# Antibody Fv substitutions at the surface of a phage SP-beta YorD domain protein

The binder covers a mixed surface on the YorD domain-containing protein of Bacillus phage SP-beta: strands carrying glutamates and prolines, loops with exposed hydrophobic side chains, and one face of a helix. All structures described here, and every gain, loss or lack of change, are computational estimates rather than measurements.

Target sequence: MIQVYRYDENFIFVEPVPIEEPGEDGKYVIPENCTTIQPPSFIKPMFHPEEQKWSEVATQAEKDEILKQVEKGRVLSPLDELKFQNAQIMVQLAEAQNLIESQSKMIADLLLRLAEGGEA

Starting antibody Fv: VH: EVQLVQSGAEVKKPGASVKVSCKASGYTITYYGLHWVRQAPGQGLEWIGGILLLRDRTYYRRKFQGRVTMTADTSTSTVYMELSSLRSEDTAVYYCARDRSVAIIINGAIAYWGQGTLVTVSS VL: DVQVTQSPSSLSASVGDRVTITCRSSQSLLDRDGKNYLSWYLHKPGKAPQLLIYDASNRASGVPDRFSGSGSGTDFTLTISSLQPEDFATYYCLQYLYVTYTFGQGTKVEIK

The predicted pose of the binder on its target:
């Protein structure tokens, strides 16, 4: 048994889909518009088939609304409040790490181009 | 403060239906998965199904498929579970329970429980 | 459905004993996010179940530190380091990675 994740025609996450049994060849048949990659805890996950990754495409207003609902639904516990803040920080950290990785690749490419085209 | 308050005990005859309500307060029911779990006398906990309004999805355990329906009324912040074609083995305490955190997917630990509703099915 | 099996089905213990309960899943509950989708509950007759441990090892708010969870993938353990009188109850594990949630059959902890 495996679980896959359906996305719509705009690549926005829809739902998990469990697949109980493999096909006749012993391999699972993955339905169209499904991936085996679970979306991170994004508000509006968008799947990118070429990169096999999800990205956050929620607006700041959508993110702010979810945060408001989380605060409204929180049970009174200082420890749970800290755990929630840590989870939010971890999401932001993952986004920042992806950005840093992308920027590092651009810097490396620029440095390589400068070395190839320079007179030094 | 998050609270889940369920409707009172029910006595039903075999073949009837029962509809149990779960009134939520202290949060918006749209953003959290809500589950129904039962315990028959002398038995363990059994997950029946769950509802996530944000995605407009319900999920039922296979053995209940076709007999159970979960619905909600956001204007009253109330979730319902209806179980039809009742049998004596459906005698149980039925719990509604909410996910620990806001859910995009029903994959959260169940954390906050209603008080339970006894449903007795007897002749 | 994912099968989830607890061991033992019951045990007898004295106050102060170390108690270990295991839960085995037919599928790995570890996802790519590094999280194990398994929780532990305490249940006493006439009361709602109480969450003890979530994500295999995280203690829920208000749960005493004598309760700890460990394990990964398919094998998980709940440990009570020094059993107290209020700990005589039935304990359940729950998998929540796969959308049709599955409880273990329960482990009854009784006074010796």
């Amino acid at each position: 048994m495996i679980q896959v994740y359906r996305y719509d025609e705009n690549f926005i996450f829809v739902e998990p889909v469990p697949i109980e049994e493999p096909g006749e060849d012993g391999k699972y048949v993955i339905p169209e518009n499904c991936t085996t990659i679970q979306p991170p805890s994004f508000i509006k996950p968008m799947f990118h088939p070429e990169e096999q990754k999800w990205s956050e495409v929620a607006t700041q207003a959508e993110k702010d609304e979810i945060l408001k609902q989380v605060e409204k639904g929180r049970v009174l516990s200082p420890l749970d409040e800290l755990k929630f803040q840590n989870a939010q920080i971890m999401v932001q950290l993952a986004e920042a790490q992806n950005l840093i990785e992308s920027q590092s690749k651009m810097i490396a490419d620029l440095l390589l181009r400068l070395a190839e085209g320079g007179e030094a | 403060e998050v609270q889940l308050v369920q409707s009172g005990a029910e006595v039903k005859k075999p073949g009837a239906s029962v509809k149990v309500s779960c009134k939520a307060s202290g949060y918006t029911i749209t953003y959290y998965g809500l589950h129904w779990v039962r315990q028959a006398p002398g038995q363990g906990l059994e997950w029946i199904g769950g509802i996530l309004l944000l995605r407009d999805r319900t999920y039922y355990r296979r053995k209940f498929q076709g007999r159970v329906t979960m619905t909600a009324d956001t204007s009253t912040s109330t979730v319902y579970m209806e179980l039809s074609s009742l049998r004596s083995e459906d005698t149980a305490v039925y719990y509604c329970a909410r996910d620990r955190s806001v859910a995009i997917i029903i994959n959260g630990a169940i954390a906050y429980w209603g008080q339970g509703t006894l449903v007795t099915v007897s002749s | 459905d994912v099968q989830v099996t607890q061991s033992p089905s019951s045990l007898s213990a004295s106050v102060g004993d170390r108690v270990t309960i295991t839960c085995r899943s037919s599928q790995s509950l570890l996802d790519r996010d590094g999280k194990n989708y398994l929780s532990w509950y305490l249940h006493k007759p006439g009361k709602a179940p109480q969450l003890l441990i979530y994500d295999a090892s995280n203690r829920a708010s208000g749960v005493p530190d004598r309760f700890s969870g460990s394990g990964s993938g398919t094998d998980f353990t709940l440990t009570i380091s020094s059993l107290q009188p209020e700990d005589f109850a039935t304990y359940y594990c729950l998998q929540y990675l796969y959308v049709t949630y599955t409880f273990g059959q329960g482990t009854k902890v009784e006074i010796k």

Residues are numbered sequentially along each chain, not by an antibody scheme, and binder residues are labelled heavy or light. Each variant is made from and compared with the template, the best design so far. Substitutions are carried forward only where stated.

## The acidic strand and the interface rim

With heavy R57E and light Y37G together, the modelled interface deteriorates sharply. In the template, heavy Arg57 forms a salt bridge with target Glu15, and light Tyr37 hydrogen-bonds to target Gln38. The variant cannot be placed reliably. Charge reversal probably introduces repulsion, and glycine has no side chain to reach Gln38, but the two effects are not separated.

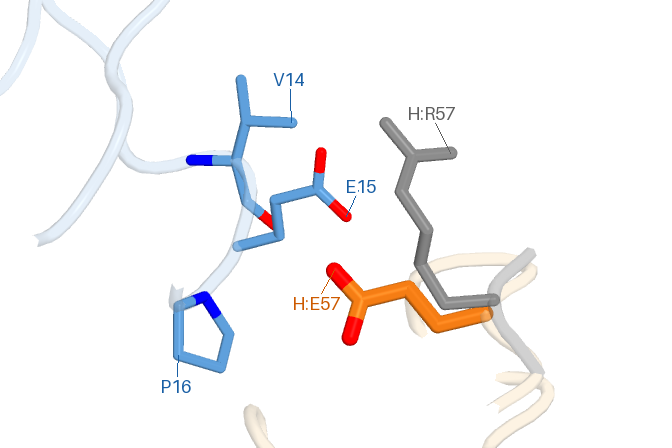
Heavy R57E laid onto the template pose near target Val14, Glu15 and Pro16, with the old side chain gray, the new one orange and target residues blue. Dashes in these pictures mark polar contacts in a single prediction; the discussion ignores those that don't recur across predictions.

Light S61I leaves the modelled interface essentially unchanged. This CDR-L2 serine only grazes target Ser77, and isoleucine is similarly tentative against target Val75 and Asp80. Elsewhere, heavy Tyr32 gains a hydrogen bond to the target Gln69 backbone and heavy Val102 meets target Ile66, without net benefit. The position seems too peripheral to bury a hydrophobic group usefully.

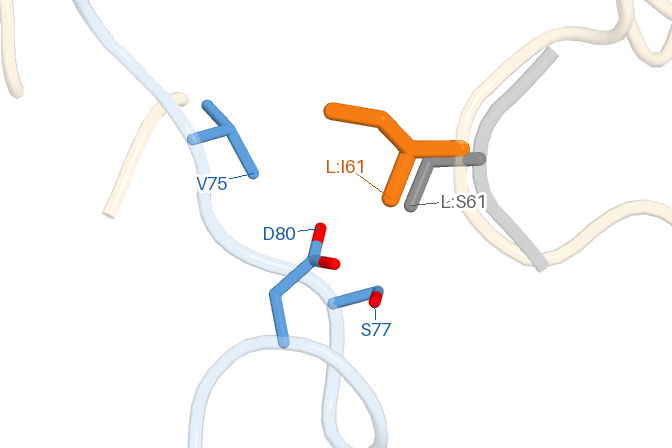
Light S61I with target Val75, Ser77 and Asp80.

## The hydrophobic loops and adjoining helix

Heavy I104F, in CDR-H3, is computed to be neutral. Isoleucine lies against target Phe13 and Ile43, whereas phenylalanine contacts target Phe42, Ile43 and Ile66. The pose shifts, and heavy Ile105 leaves target Pro39. On this template, one set of hydrophobic contacts appears to be traded for another of similar value.

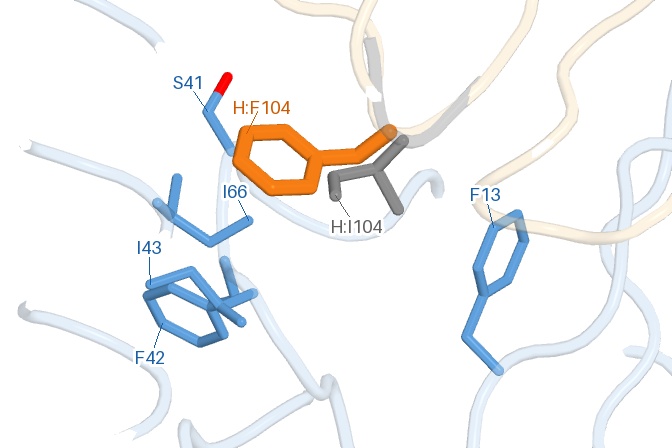
Heavy I104F with target Phe13, Phe42, Ile43 and Ile66.

The combination of heavy T28W and light S61L is computed to be unfavorable. Heavy Thr28, in CDR-H1, hydrogen-bonds to target Gln69 and Lys72, while light Ser61 scarcely reaches the target. No dependable pose emerges for the variant. Since isoleucine is tolerated at light position 61, a bulky indole at the polar helix contact is the likelier cause, though it is not tested alone.

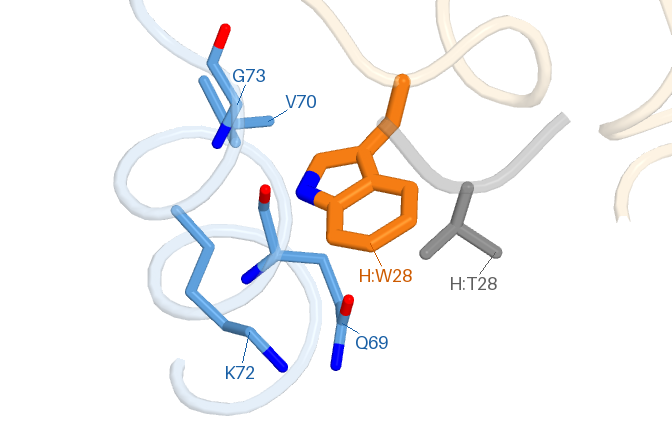
Heavy T28W with target Gln69, Val70, Lys72 and Gly73.

Heavy Y31W causes the modelled interface to deteriorate. The CDR-H1 tyrosine rests on target Ile66 and Gln69, and tryptophan keeps both contacts while adding target Glu65. The binder shifts, and heavy Ile105 loses target Pro39. The larger ring may fit this helix face less well despite touching more of it.

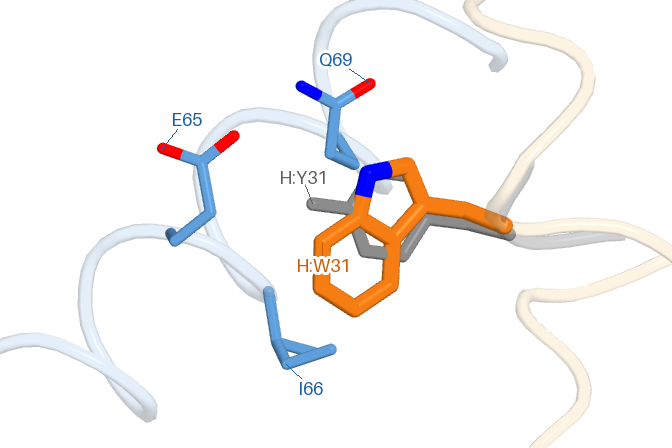
Heavy Y31W with target Glu65, Ile66 and Gln69.

## The glutamates and the surrounding surface

When heavy Y59F is paired with light Q27G, the modelled interface deteriorates. Heavy Tyr59, in CDR-H2, hydrogen-bonds to target Glu15, whereas light Gln27 only brushes target Met1. The variant's placement is uncertain. Loss of the tyrosine hydroxyl is a plausible cause, but glycine could also loosen CDR-L1.

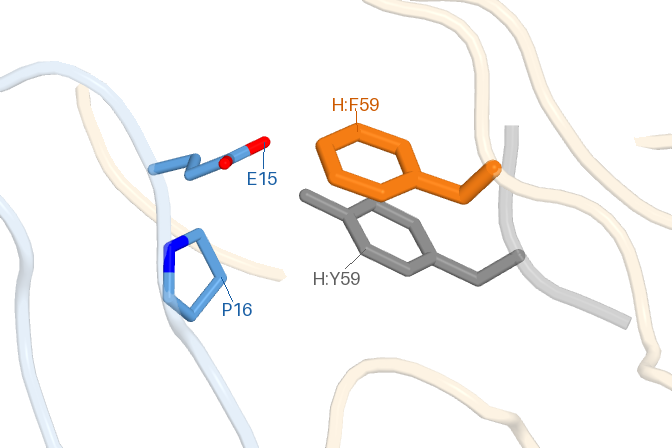
Heavy Y59F with target Glu15 and Pro16.

With light T100R, the modelled interface improves. The CDR-L3 threonine has no persistent target contact, but arginine reaches target Glu20 and forms a salt bridge. As the pose adjusts, heavy Arg62 packs against that glutamate and heavy Tyr32 bonds to the target Gln69 backbone, while heavy Ile105 loses target Pro39. A long cationic side chain probably suits this site, where acidic light Asp1 also lies close to the glutamate. This variant becomes the template.

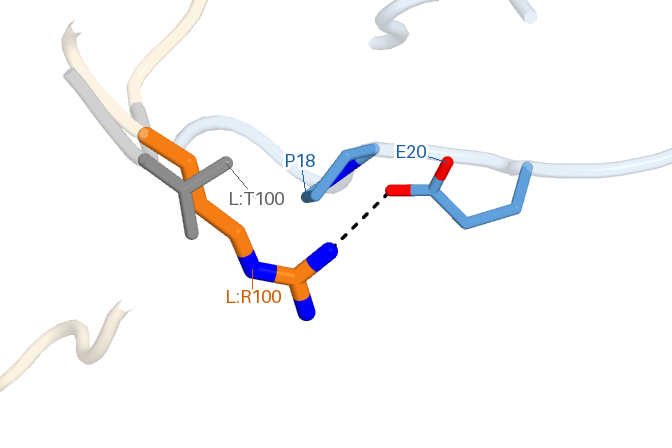
Light T100R with target Pro18 and Glu20.

Heavy Y31R with light R32F is computed to be strongly unfavorable. In the template, heavy Tyr31 covers target Ile66 and Gln69, and light Arg32 leans on target Ile37. The variant has no trustworthy pose from which to read new contacts. Placing a charge against the hydrophobic part of the helix may be costly, as may a rigid ring in place of the flexible CDR-L1 arginine.

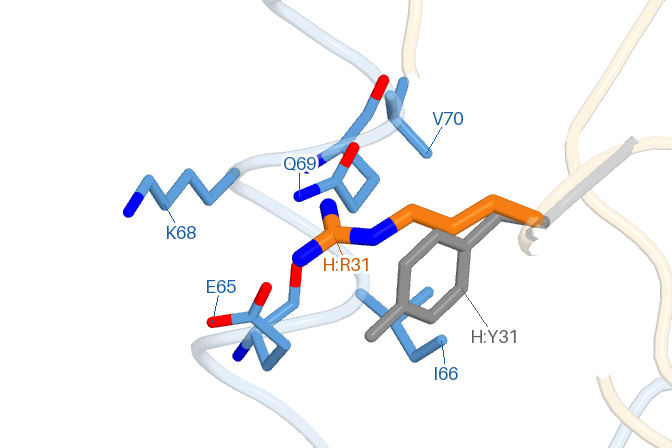
Heavy Y31R laid onto the template pose near target Glu65, Ile66, Lys68, Gln69 and Val70.

The substitution heavy Y59K makes the modelled interface deteriorate severely. Tyrosine hydrogen-bonds to target Glu15 and lies against target Pro16. Lysine makes no lasting contact, and the binder adopts a different pose. Together with the earlier phenylalanine variant, this suggests that the site favors a hydroxyl held on a ring, which a complementary charge does not replace.

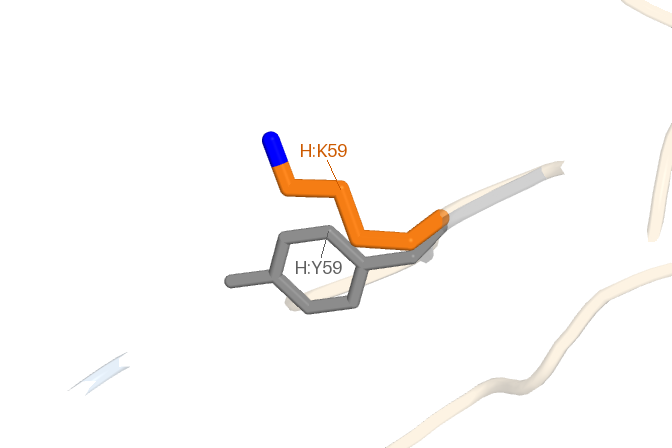
Heavy Y59K, with the template binder laid onto the new pose and no target residue close enough to draw.

Introducing heavy G108P and light R100P together is computed to be highly unfavorable. Heavy Gly108 has no stable target contact, while light Arg100 supplies a salt bridge to target Glu20 that proline cannot make. The variant's binding mode is unresolved. Because the starting design docks without that bridge, backbone restriction of CDR-H3 or CDR-L3 by proline probably contributes.

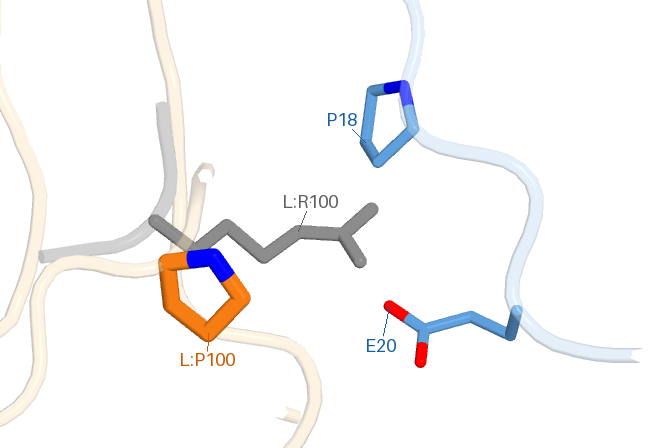
Light R100P laid onto the template pose near target Pro18 and Glu20.

After heavy R55Y, in CDR-H2, the modelled interface deteriorates. Arginine lies against target Phe13, whereas tyrosine hydrogen-bonds to the target Ile43 backbone. Hydrogen bonds also appear from heavy Tyr31 to target Glu65 and from heavy Arg57 to the target Val14 backbone. However, heavy Arg57 loses its salt bridge to target Glu15, and packing is lost between heavy Ile105 and target Tyr5 and between light Asp31 and target Gln38. These losses appear to outweigh the new bonds.

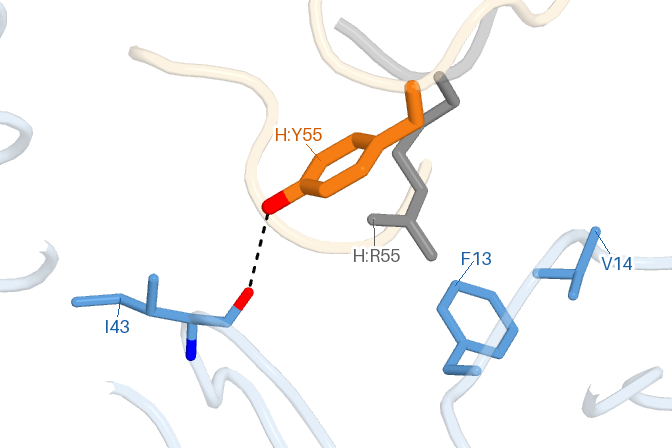
Heavy R55Y with target Phe13, Val14 and Ile43.

Heavy R57H combined with light R100N is computed to be very unfavorable. The template arginines pair with target Glu15 and Glu20, respectively, and the variant yields no reliable pose. Histidine is mostly uncharged and asparagine is neutral, and both are shorter than arginine. Neither is likely to preserve its salt bridge, although their separate costs are unknown.

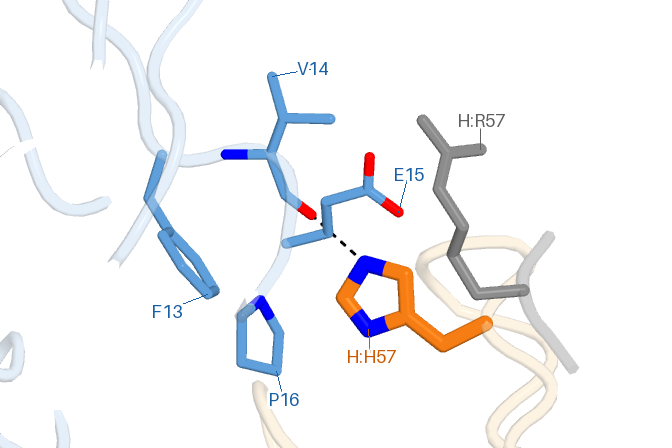
Heavy R57H with target Phe13, Val14, Glu15 and Pro16.

## The heavy-chain loops along the helix

Heavy Y31W, now on the template carrying light Arg100, is again computed to be unfavorable. Tryptophan once more adds target Glu65 to the tyrosine's contacts with Ile66 and Gln69, and light Arg100 gains packing against target Pro18. The contacts do not explain the decline, but its recurrence points to a preference for tyrosine.

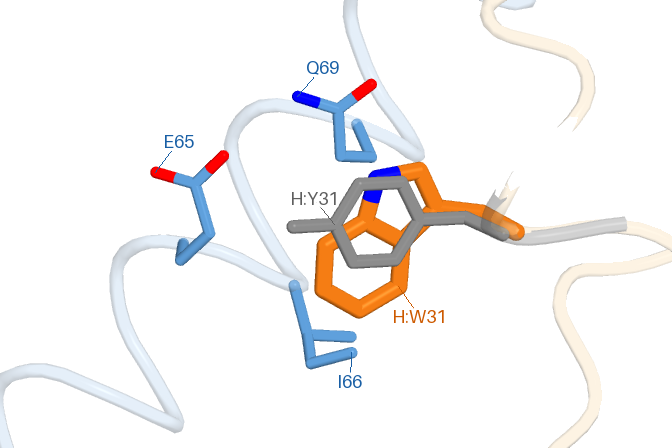
Heavy Y31W beside target Glu65, Ile66 and Gln69.

With heavy Y27Q and heavy T28E, the modelled interface deteriorates. Heavy position 27 stays at the fringe near target Gly73, while heavy Glu28 rests on target Gln69 without threonine's hydrogen bonds. The pose shifts, bringing heavy Gln3, Val5 and Val93 against target Leu76, Phe84 and Glu95. Heavy Tyr32 and Arg98 lose their bonds to the helix backbone, and heavy Tyr112 leaves target Val75. The new framework contacts seem a poor exchange for those of the loops.

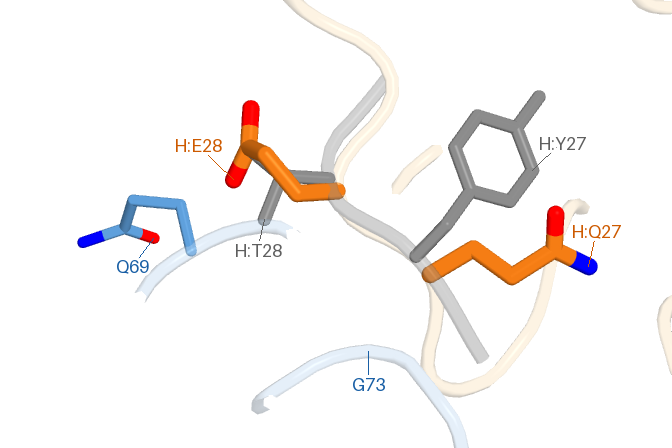
Heavy T28E and Y27Q near target Gln69 and Gly73, with the template binder laid onto the new pose.

The pairing of heavy T28D and heavy L54F is computed to be favorable. Aspartate only skims target Gln69 and Lys72, where threonine forms hydrogen bonds. In CDR-H2, phenylalanine reaches target Ile66, whereas leucine has no consistent contact. Heavy Tyr59 and Ile105 lose packing against target Pro16, and the latter also leaves target Tyr5. The gain may reflect added hydrophobic burial, a negative charge near the target lysine, or both. Both substitutions enter the template.

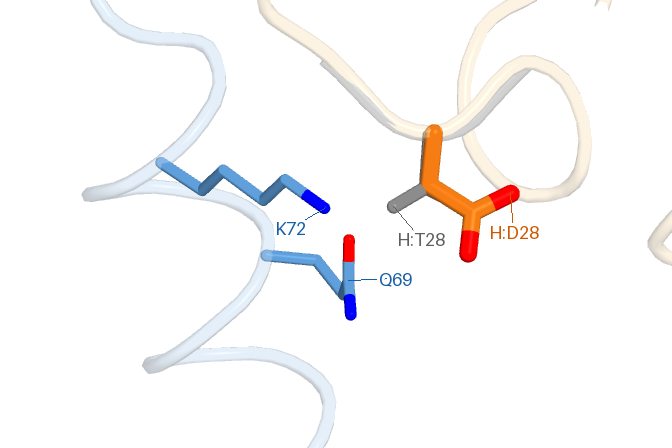
Heavy T28D with target Gln69 and Lys72.

Heavy V102P makes the modelled interface deteriorate. Proline keeps valine's contact with target Val70 and adds Ile66, but heavy Phe54 loses that same isoleucine and heavy Tyr32 leaves target Gly73. Heavy Arg55 moves its hydrogen bond from the backbone of target Phe13 to that of Ile43, while heavy Ile104 and Ile105 gain target Phe42 and Gln38, respectively. Proline may constrain CDR-H3 at the expense of neighboring loops.

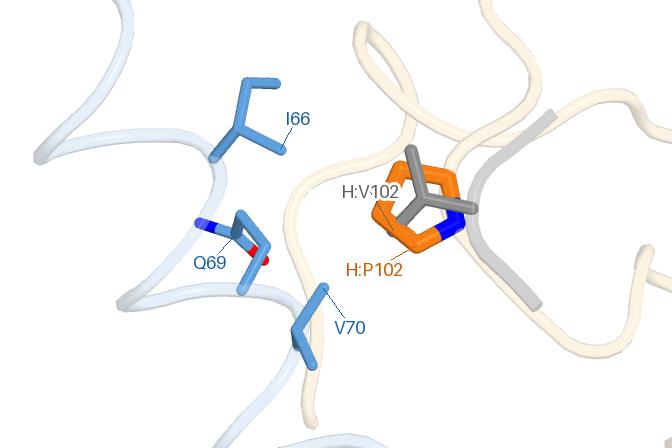
Heavy V102P with target Ile66, Gln69 and Val70.

When heavy I104F is made on the current template, the modelled interface improves greatly. Isoleucine here contacts target Ile43 and Ile66, and phenylalanine keeps both while adding Phe42. In the shifted pose, heavy Tyr27 forms a backbone-to-backbone hydrogen bond with target Gly73, heavy Tyr31 reaches target Val70, and heavy Arg55 bonds to the target Phe42 backbone. Heavy Val2 loses target Val75, and heavy Tyr32 loses target Gln69 and Gly73. The ring now extends existing packing instead of exchanging it, which may explain the contrast with its earlier neutral result. The substitution is retained.

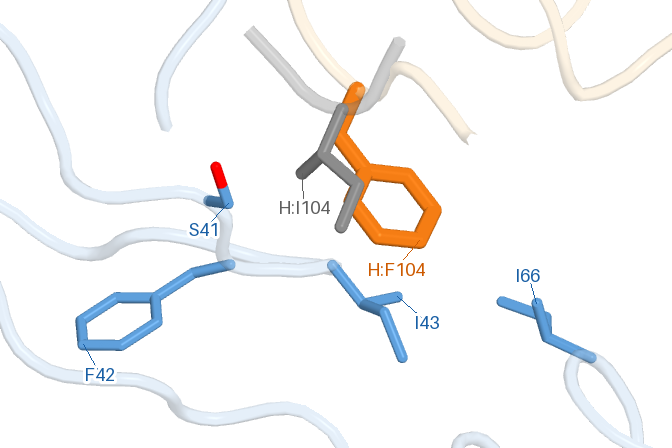
Heavy I104F near target Ser41, Phe42, Ile43 and Ile66, with the template binder laid onto the new pose.

## The interface as a whole

The best design carries heavy T28D, L54F and I104F with light T100R. It is computed to be far more favorable than the starting Fv, and its interface is predicted with confidence.

Final sequence: VH: EVQLVQSGAEVKKPGASVKVSCKASGYDITYYGLHWVRQAPGQGLEWIGGILLFRDRTYYRRKFQGRVTMTADTSTSTVYMELSSLRSEDTAVYYCARDRSVAFIINGAIAYWGQGTLVTVSS VL: DVQVTQSPSSLSASVGDRVTITCRSSQSLLDRDGKNYLSWYLHKPGKAPQLLIYDASNRASGVPDRFSGSGSGTDFTLTISSLQPEDFATYYCLQYLYVRYTFGQGTKVEIK

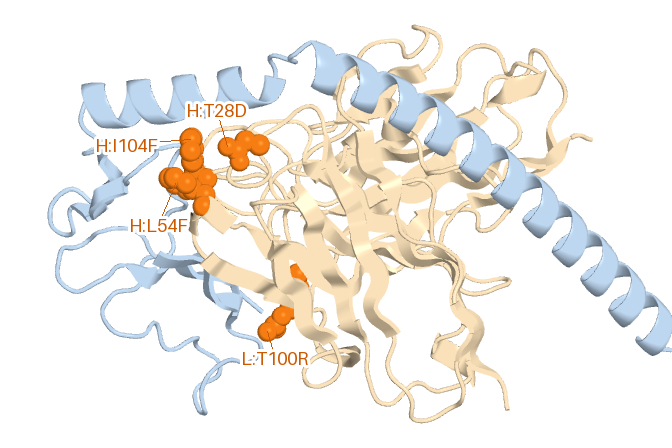
The final complex, with the target pale blue, the binder pale orange and side chains that differ from the start as orange spheres.

The predictions favor long cationic side chains at the target's glutamates: heavy Arg57 at Glu15, supported by the hydroxyl of heavy Tyr59, and heavy Arg62 and light Arg100 at Glu20. Across target Phe42, Ile43, Ile66 and Val70, they favor aromatic and aliphatic packing from heavy Tyr31, Val102 and Phe104. The benefit of Phe104 appears only with the other retained substitutions present, and heavy Phe54 and Asp28 are supported only as a pair.

Heavy Arg55 and Ile105 cover target Phe13. Polar heavy Asn107, light Asp31 and light Tyr37 hydrogen-bond to target Gln38, and the CDR-L3 backbone pairs with target Gln3, although most of these contacts are not probed individually.

The predictions disfavor tryptophan at heavy position 31, tyrosine at heavy 55, lysine at heavy 59 and proline at heavy 102. Combinations that remove salt-bridging arginines also fare badly, and extra hydrophobic bulk at light position 61 on the rim brings no computed benefit.